Client: This site on an amino acid transporter from Bacillales mixes greasy side chains, charged groups and exposed backbone, much of it in loops. How can a 63-residue minibinder satisfy all three?

The target sequence is: MFPECKKAAGWMDGFERPWFVAGGWAIDLFIGKQTRPHADLEIGIFREDQKALRDQLADWEFRKAVNGSLITWNGEYLNLPVHEIHAVDRVHNQQTEILLSEREEGRWIFRRNFGISCPAAEAILFTEDDIPYLNPQVVLLFKLKARPKDQADFHSARDFLSKEQRYWLKQGIRQMDIHHPWISYL

The starting binder is: SREEEREMLEQLLANFQSYLARLRQRARDNAGTGNEAYARELEEGMQNVIEQIRKVRAELAKL

Co-folded model of the target and the binder:
Amino acid sequence: MFPECKKAAGWMDGFERPWFVAGGWAIDLFIGKQTRPHADLEIGIFREDQKALRDQLADWEFRKAVNGSLITWNGEYLNLPVHEIHAVDRVHNQQTEILLSEREEGRWIFRRNFGISCPAAEAILFTEDDIPYLNPQVVLLFKLKARPKDQADFHSARDFLSKEQRYWLKQGIRQMDIHHPWISYL
Amino acid sequence: SREEEREMLEQLLANFQSYLARLRQRARDNAGTGNEAYARELEEGMQNVIEQIRKVRAELAKL
């Protein structure tokens, strides 16, 4: 179950820093089943761990996303606003997006509004098989444009969210857009 | 209730005002680094918060 996510767990085996599955796959891991097709795998790390990432994936090729274009990432330290890396293992035909998350004083910080945060320990959840994934409350906050797949993810996850997750998400959405239509569903 | 709505909106307004001040400080700190891409993102964030403050004040005026 979840073979794409298990492959990522293989790549990150022995990685001694936090990492997690992100995006739509994180929603499906939370629910416990695949709810829709996913074109891409997204994983995340904290920004300060980017050197450790390159050491872990030493034979992979990296590009960074800058102004909508992918350019070679040669190991220079990536600062905001750069937050998206594309990594390719040409030997084994593997690829993934890697997202850089912000952490300050033990708190996960939303890069689009650093007034929104939660304890870092609450930002990462685990499946029974120890696959780490980004808490859906955080994933959904990244999806507020509500494209069709974002809307699907919200409706799939909503009834599985705890009261605490719904409250946190509702307050975060209000900090982004006080009239956001998801507010009335939470 | 109307009073609960007012209290919620007033807290939200205070949060936006506090966040706007923090954004302005981060923009000042960033200006010394030459990171123009992040400067643009911080400016866009400030503009969004200013718009949210306007919206909250409009909602409060209806109460």
């Amino acid at each position: 179950m979840f073979p794409e996510c298990k492959k990522a767990a293989g790549w990150m085996d022995g990685f001694e820093r936090p990492w997690f599955v992100a995006g739509g796959w994180a929603i499906d891991l939370f629910i416990g089943k695949q709810t829709r097709p996913h074109a891409d795998l997204e994983i995340g790390i904290f920004r300060e761990d980017q050197k450790a990432l390159r050491d872990q994936l030493a034979d992979w090729e990296f590009r960074k996303a800058v102004n909508g274009s992918l350019i070679t990432w040669n190991g220079e330290y990536l600062n905001l606003p750069v937050h998206e890396i594309h990594a390719v293992d040409r030997v084994h035909n593997q690829q993934t997006e890697i997202l850089l998350s912000e952490r300050e004083e033990g708190r996960w910080i939303f890069r689009r509004n650093f007034g929104i945060s939660c304890p870092a320990a609450e930002a990462i959840l685990f499946t029974e098989d120890d696959i780490p994934y980004l808490n859906p409350q955080v994933v959904l906050l990244f999806k507020l444009k509500a494209r069709p797949k974002d809307q699907a993810d919200f409706h799939s996850a909503r009834d599985f969210l705890s009261k605490e997750q719904r409250y946190w998400l509702k307050q975060g959405i209000r900090q982004m857009d006080i009239h956001h239509p998801w507010i009335s569903y939470l | 209730s109307r009073e609960e709505e007012r209290e919620m909106l007033e807290q939200l307004l205070a949060n936006f005002q506090s966040y706007l001040a923090r954004l302005r400080q981060r923009a000042r700190d960033n200006a010394g680094t030459g990171n123009e891409a992040y400067a643009r993102e911080l400016e866009e964030g400030m503009q969004n918060v200013i718009e949210q403050i306007r919206k909250v004040r409009a909602e409060l005026a209806k109460l």

Consultant: It begins with helix 1 against target Phe114, Arg174 and Gln175, and helix 2 against target Leu80, Pro81, Ile178 and His179. Nothing here is measured in a lab: every structure and every effect comes from computation.

Client: Does L23A/Q52N compromise binding relative to the start?

Consultant: No, it's a predicted improvement, and becomes the best design so far. On helix 1, the smaller Ala23 still touches target Phe114, which binder Leu42 now reaches too. On helix 2, Gln52 hydrogen-bonded to the backbone of target Ile178; Asn52 bonds to the backbones of Arg174, Gln175 and Ile178 and rests against Asp177. Some contacts go, including binder Tyr19's hydrogen bond to the Phe114 backbone. The edits come together, so neither can claim the gain.

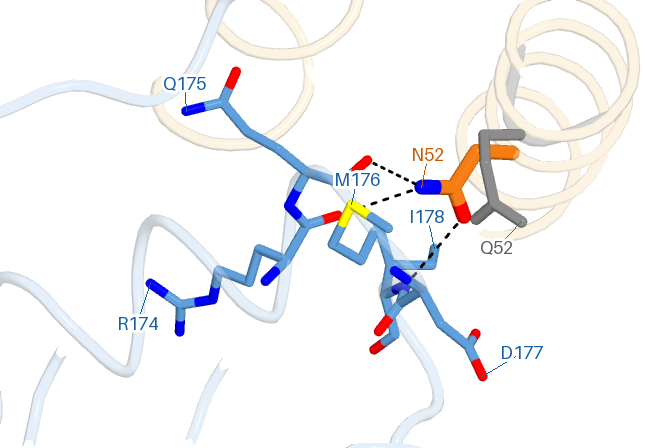
Q52N beside target Arg174 through Ile178, with the old side chain gray, the new one orange and target residues blue. Only one of the repeated predictions is pictured each time, with dashes for its possible hydrogen bonds; the discussion ignores those that don't recur across predictions.

Client: Is the E59F variant a stronger binder than that design?

Consultant: No, it is predicted to be far weaker, with no reliable placement on the target. Glu59, on helix 2, hydrogen-bonds to target His179. Phenylalanine cannot make that bond and adds bulk, either of which may matter.

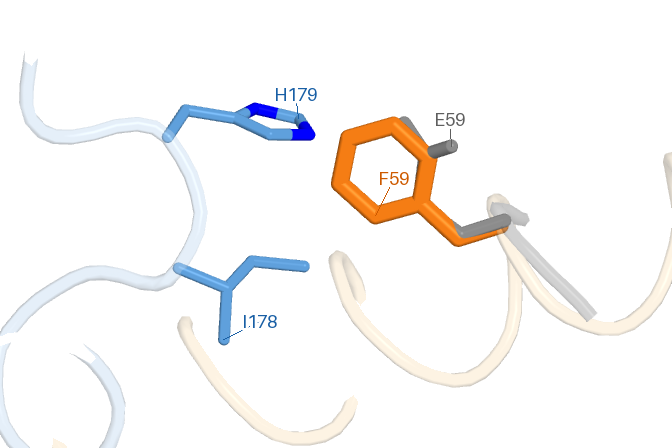
E59F laid onto the earlier design's pose, near target Ile178 and His179.

Client: How does Y19M alter the interaction?

Consultant: The modelled interaction is greatly diminished, and the pose becomes uncertain. Tyr19, on helix 1, lies across target Asn113, Phe114 and Gly115. A flexible methionine probably cannot cover that loop as a broad, flat ring does.

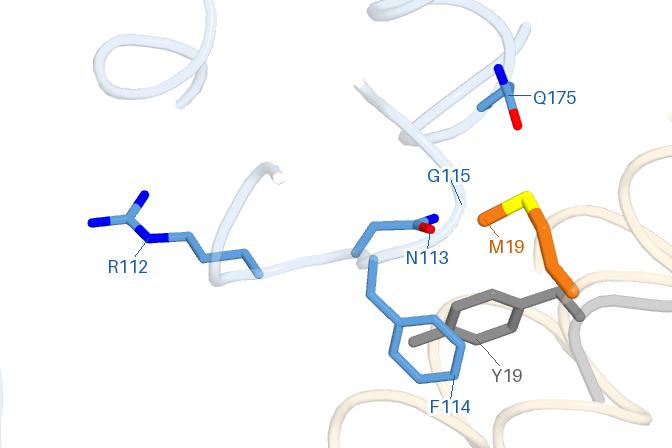
Y19M laid onto the earlier design's pose, near target Arg112 through Gly115 and Gln175.

Client: Should M8D be considered a gain-of-binding variant?

Consultant: No, predicted binding is about neutral, so Met8 stays. Its contact from helix 1 with target Arg174 becomes a salt bridge, while binder Leu12 loses touch with that arginine. The new charge pair may simply offset the lost packing.

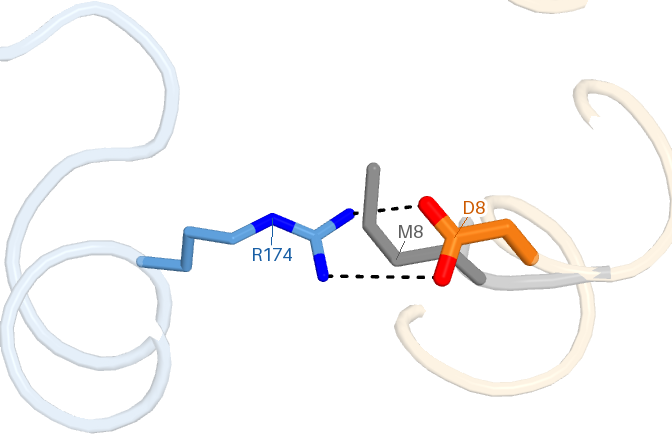
M8D beside target Arg174.

Client: Does L12G/N52Q compromise binding?

Consultant: Yes, severely in the prediction. Binder Leu12 leans on target Arg174, whereas Gly12 makes no lasting contact. Gln52 touches target Met176 and Asp177 but keeps only the Ile178 bond of the three backbone partners. Glycine also tends to loosen helices, though this candidate alone cannot apportion the loss.

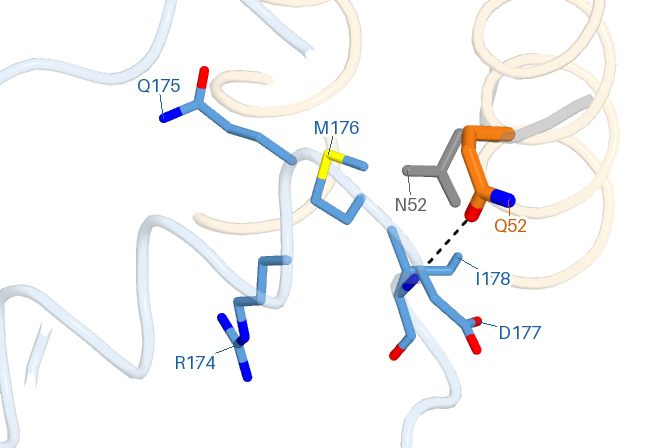
The N52Q edit of this pair, beside target Arg174 through Ile178.

Client: Is A23Y a stronger binder than the best design so far?

Consultant: No, it is computed to be far weaker, without a dependable pose. Binder Ala23 sits against target Phe114, where a tyrosine ring may find too little room.

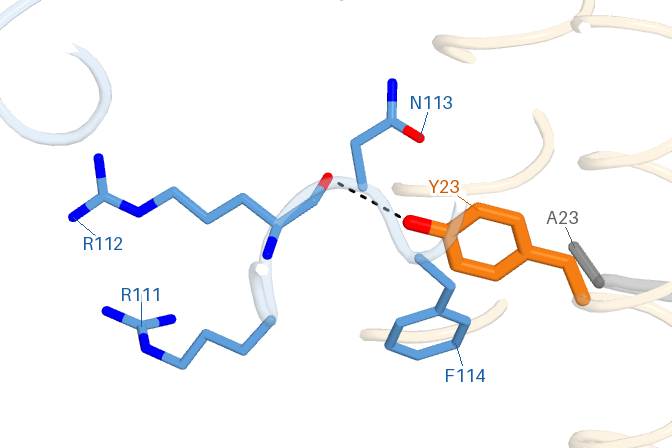
A23Y beside target Arg111 through Phe114.

Client: And how does A23F alter the interaction?

Consultant: It too greatly diminishes the predicted interaction, leaving no trustworthy pose in place of alanine's contact with target Phe114. Phenylalanine lacks tyrosine's hydroxyl, so ring bulk is the likelier trouble. Leucine fitted here at the start, which suggests room for an aliphatic side chain.

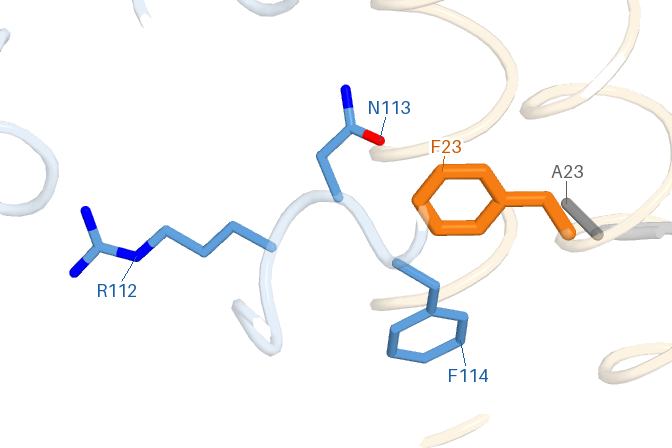
A23F beside target Arg112, Asn113 and Phe114.

Client: Should Y19L count as a gain of binding?

Consultant: No, it loses predicted binding, though less than methionine did. Leu19 keeps target Phe114 but gives up Asn113 and Gly115. Binder Asn52 also loses its bond to the target Gln175 backbone and its contact with Asp177. Both replacements suggest that greasiness alone cannot stand in for tyrosine's shape and reach.

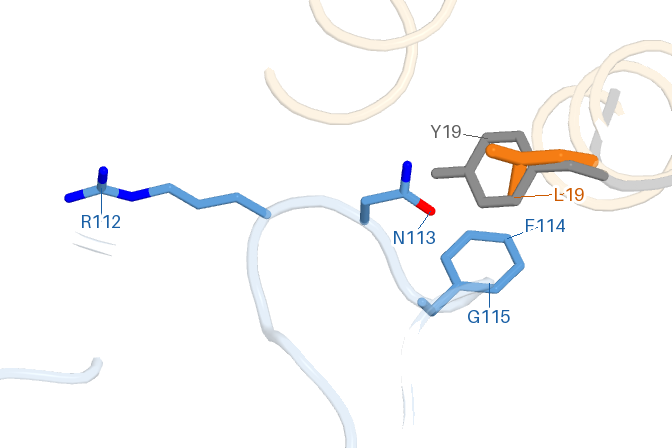
Y19L beside target Arg112 through Gly115.

Client: Does R26F compromise binding?

Consultant: Yes, the predicted loss is large, and no convincing complex emerges. Arg26, on helix 1, forms a salt bridge with Glu104 on a target strand while lying against Phe114. Phenylalanine could supply a greasy surface, but presumably leaves the glutamate without its partner.

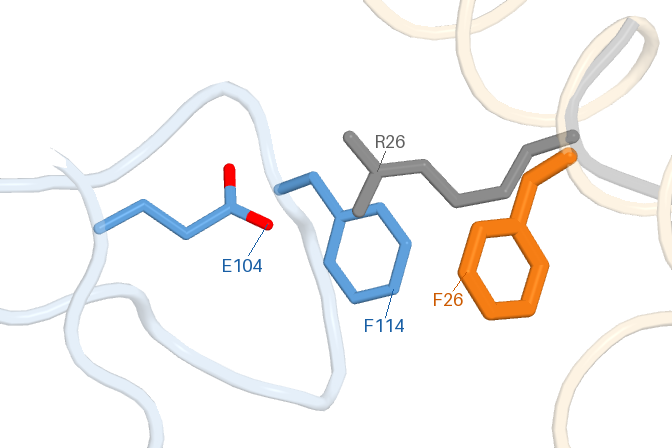
R26F beside target Glu104 and Phe114.

Client: Is V56W a stronger binder?

Consultant: No, it is expected to be far weaker, with its placement unresolved. Val56, on helix 2, makes a compact hydrophobic contact with target Ile178. Tryptophan is probably too large for that spacing.

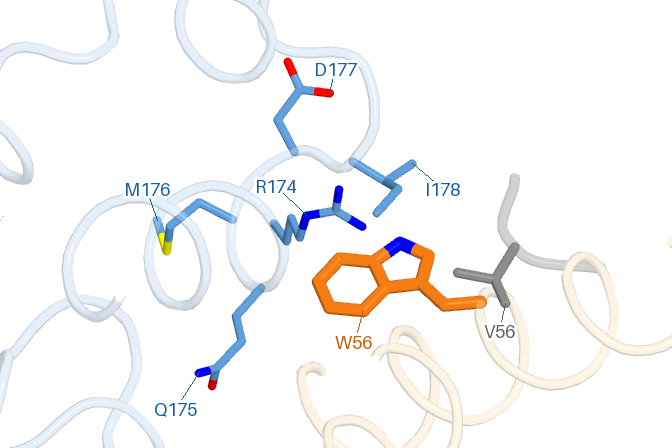
V56W beside target Arg174 through Ile178.

Client: How does G45M alter the interaction?

Consultant: The predicted interaction is enhanced, and this becomes the best design so far, keeping Ala23 and Asn52. Gly45, on helix 2, had no consistent target contact; Met45 reaches target Arg112. Methionine plausibly fills vacant space along the arginine's hydrocarbon stem, and may also steady the helix.

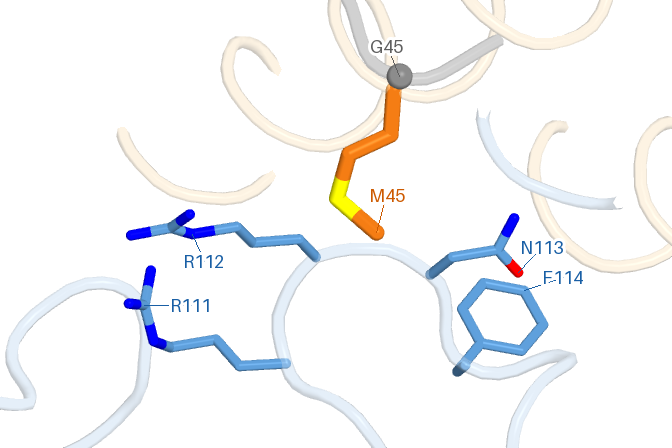
G45M beside target Arg111 through Phe114.

Client: Should Y38G/E59A be considered a gain-of-binding variant?

Consultant: No, it loses heavily in predicted binding and has no credible pose. Binder Tyr38 covers target Leu80 and Pro81, and Glu59 bonds to target His179. The edits strip those side chains from opposite ends of helix 2, so either or both could be responsible.

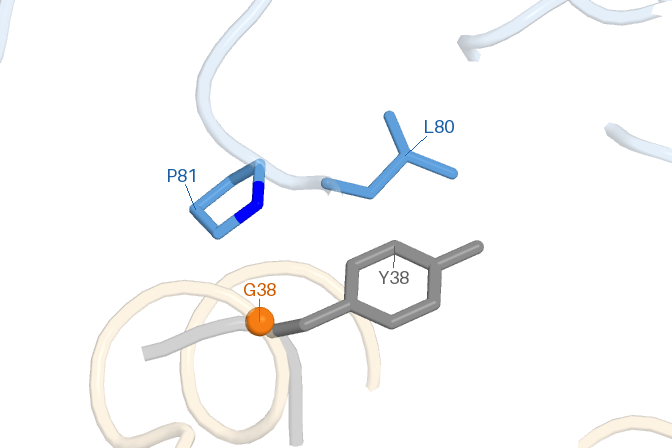
Y38G laid onto the earlier design's pose, near target Leu80 and Pro81.

Client: Does Y38I compromise binding?

Consultant: Yes, greatly in the prediction, and again the pose is uncertain. Aromatic rings stack well on proline, and a short, branched isoleucine probably cannot reproduce tyrosine's cover of target Leu80 and Pro81. Here, changing Tyr38 is enough by itself.

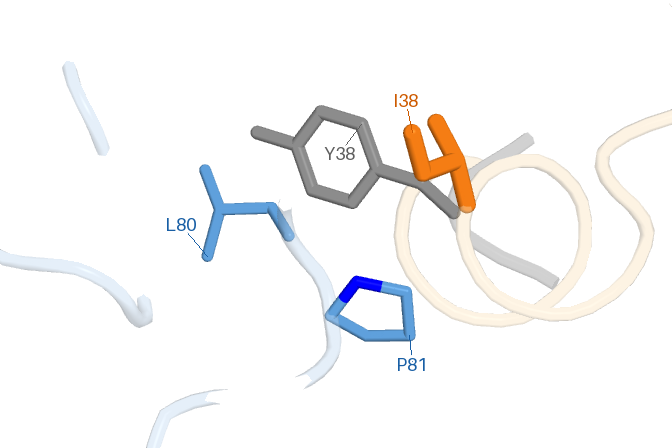
Y38I laid onto the earlier design's pose, near target Leu80 and Pro81.

Client: Is N52W a stronger binder than the best design so far?

Consultant: No, it is modelled as far weaker, with no settled placement. Binder Asn52 offers a small amide to the backbone of target Arg174, Gln175 and Ile178. Tryptophan likely crowds that spot and cannot bond in the same way.

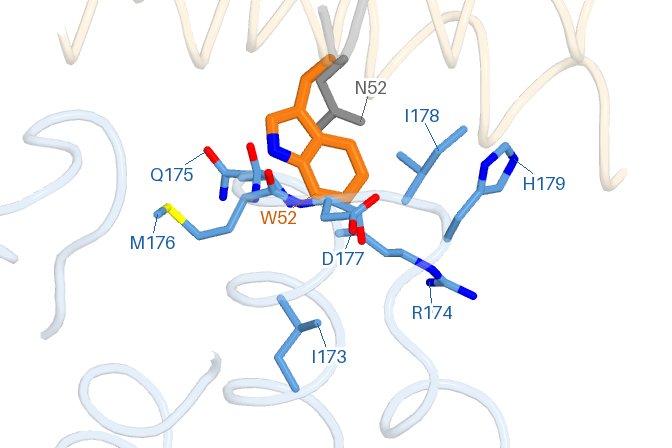
N52W laid onto the earlier design's pose, near target Ile173 through His179.

Client: How does N52Q alter the interaction?

Consultant: It leaves the predicted interaction essentially unaltered, so Asn52 stays. Gln52 keeps the bond to the target Ile178 backbone and trades those to Arg174 and Gln175 for one to Met176, while binder Lys55 loses its salt bridge with target Asp177. Either amide seems to serve. That points to L12G in the earlier L12G/N52Q loss, and hints that L23A mattered in the first gain, although both of those candidates lacked Met45.

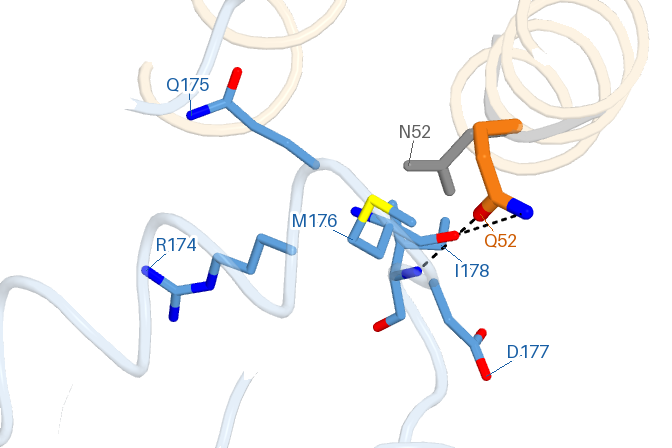
N52Q beside target Arg174 through Ile178.

Client: Which design is best overall?

Consultant: The one carrying L23A/G45M/Q52N. It is predicted to bind far better than the start, with a confidently modelled interface.

Its sequence is: SREEEREMLEQLLANFQSYLARARQRARDNAGTGNEAYARELEEMMQNVIENIRKVRAELAKL

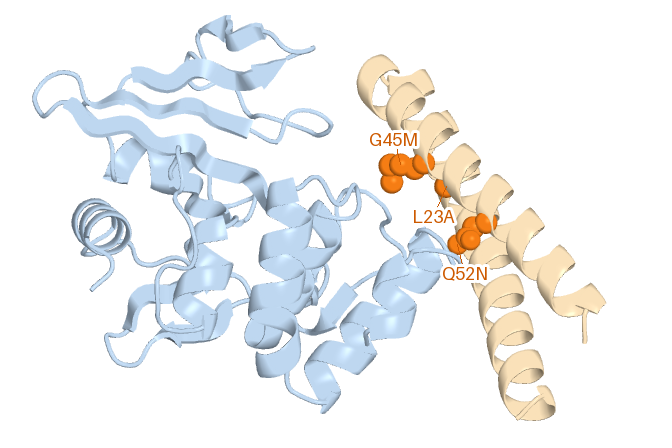
The whole final complex, with the target pale blue, the binder pale orange and side chains that differ from the start as orange spheres.

Client: So what does this target want from a binder?

Consultant: Around target Phe114, the predictions favor binder Tyr19 spanning the loop, a small side chain at 23, Arg26 pairing with target Glu104, and Met45 reaching target Arg112. They favor Tyr38 over target Leu80 and Pro81. Along target Arg174 through His179, they favor Leu12, an amide at 52 for the backbone, a compact Val56 and a hydrogen-bonding Glu59, while position 8 accepts methionine or aspartate.

They disfavor aromatic rings at binder positions 23, 26, 52, 56 and 59, aliphatic replacements for Tyr19 or Tyr38, and probably glycine at 12. The pattern they support is to keep the existing rings and polar partners, and add bulk only where space appears vacant.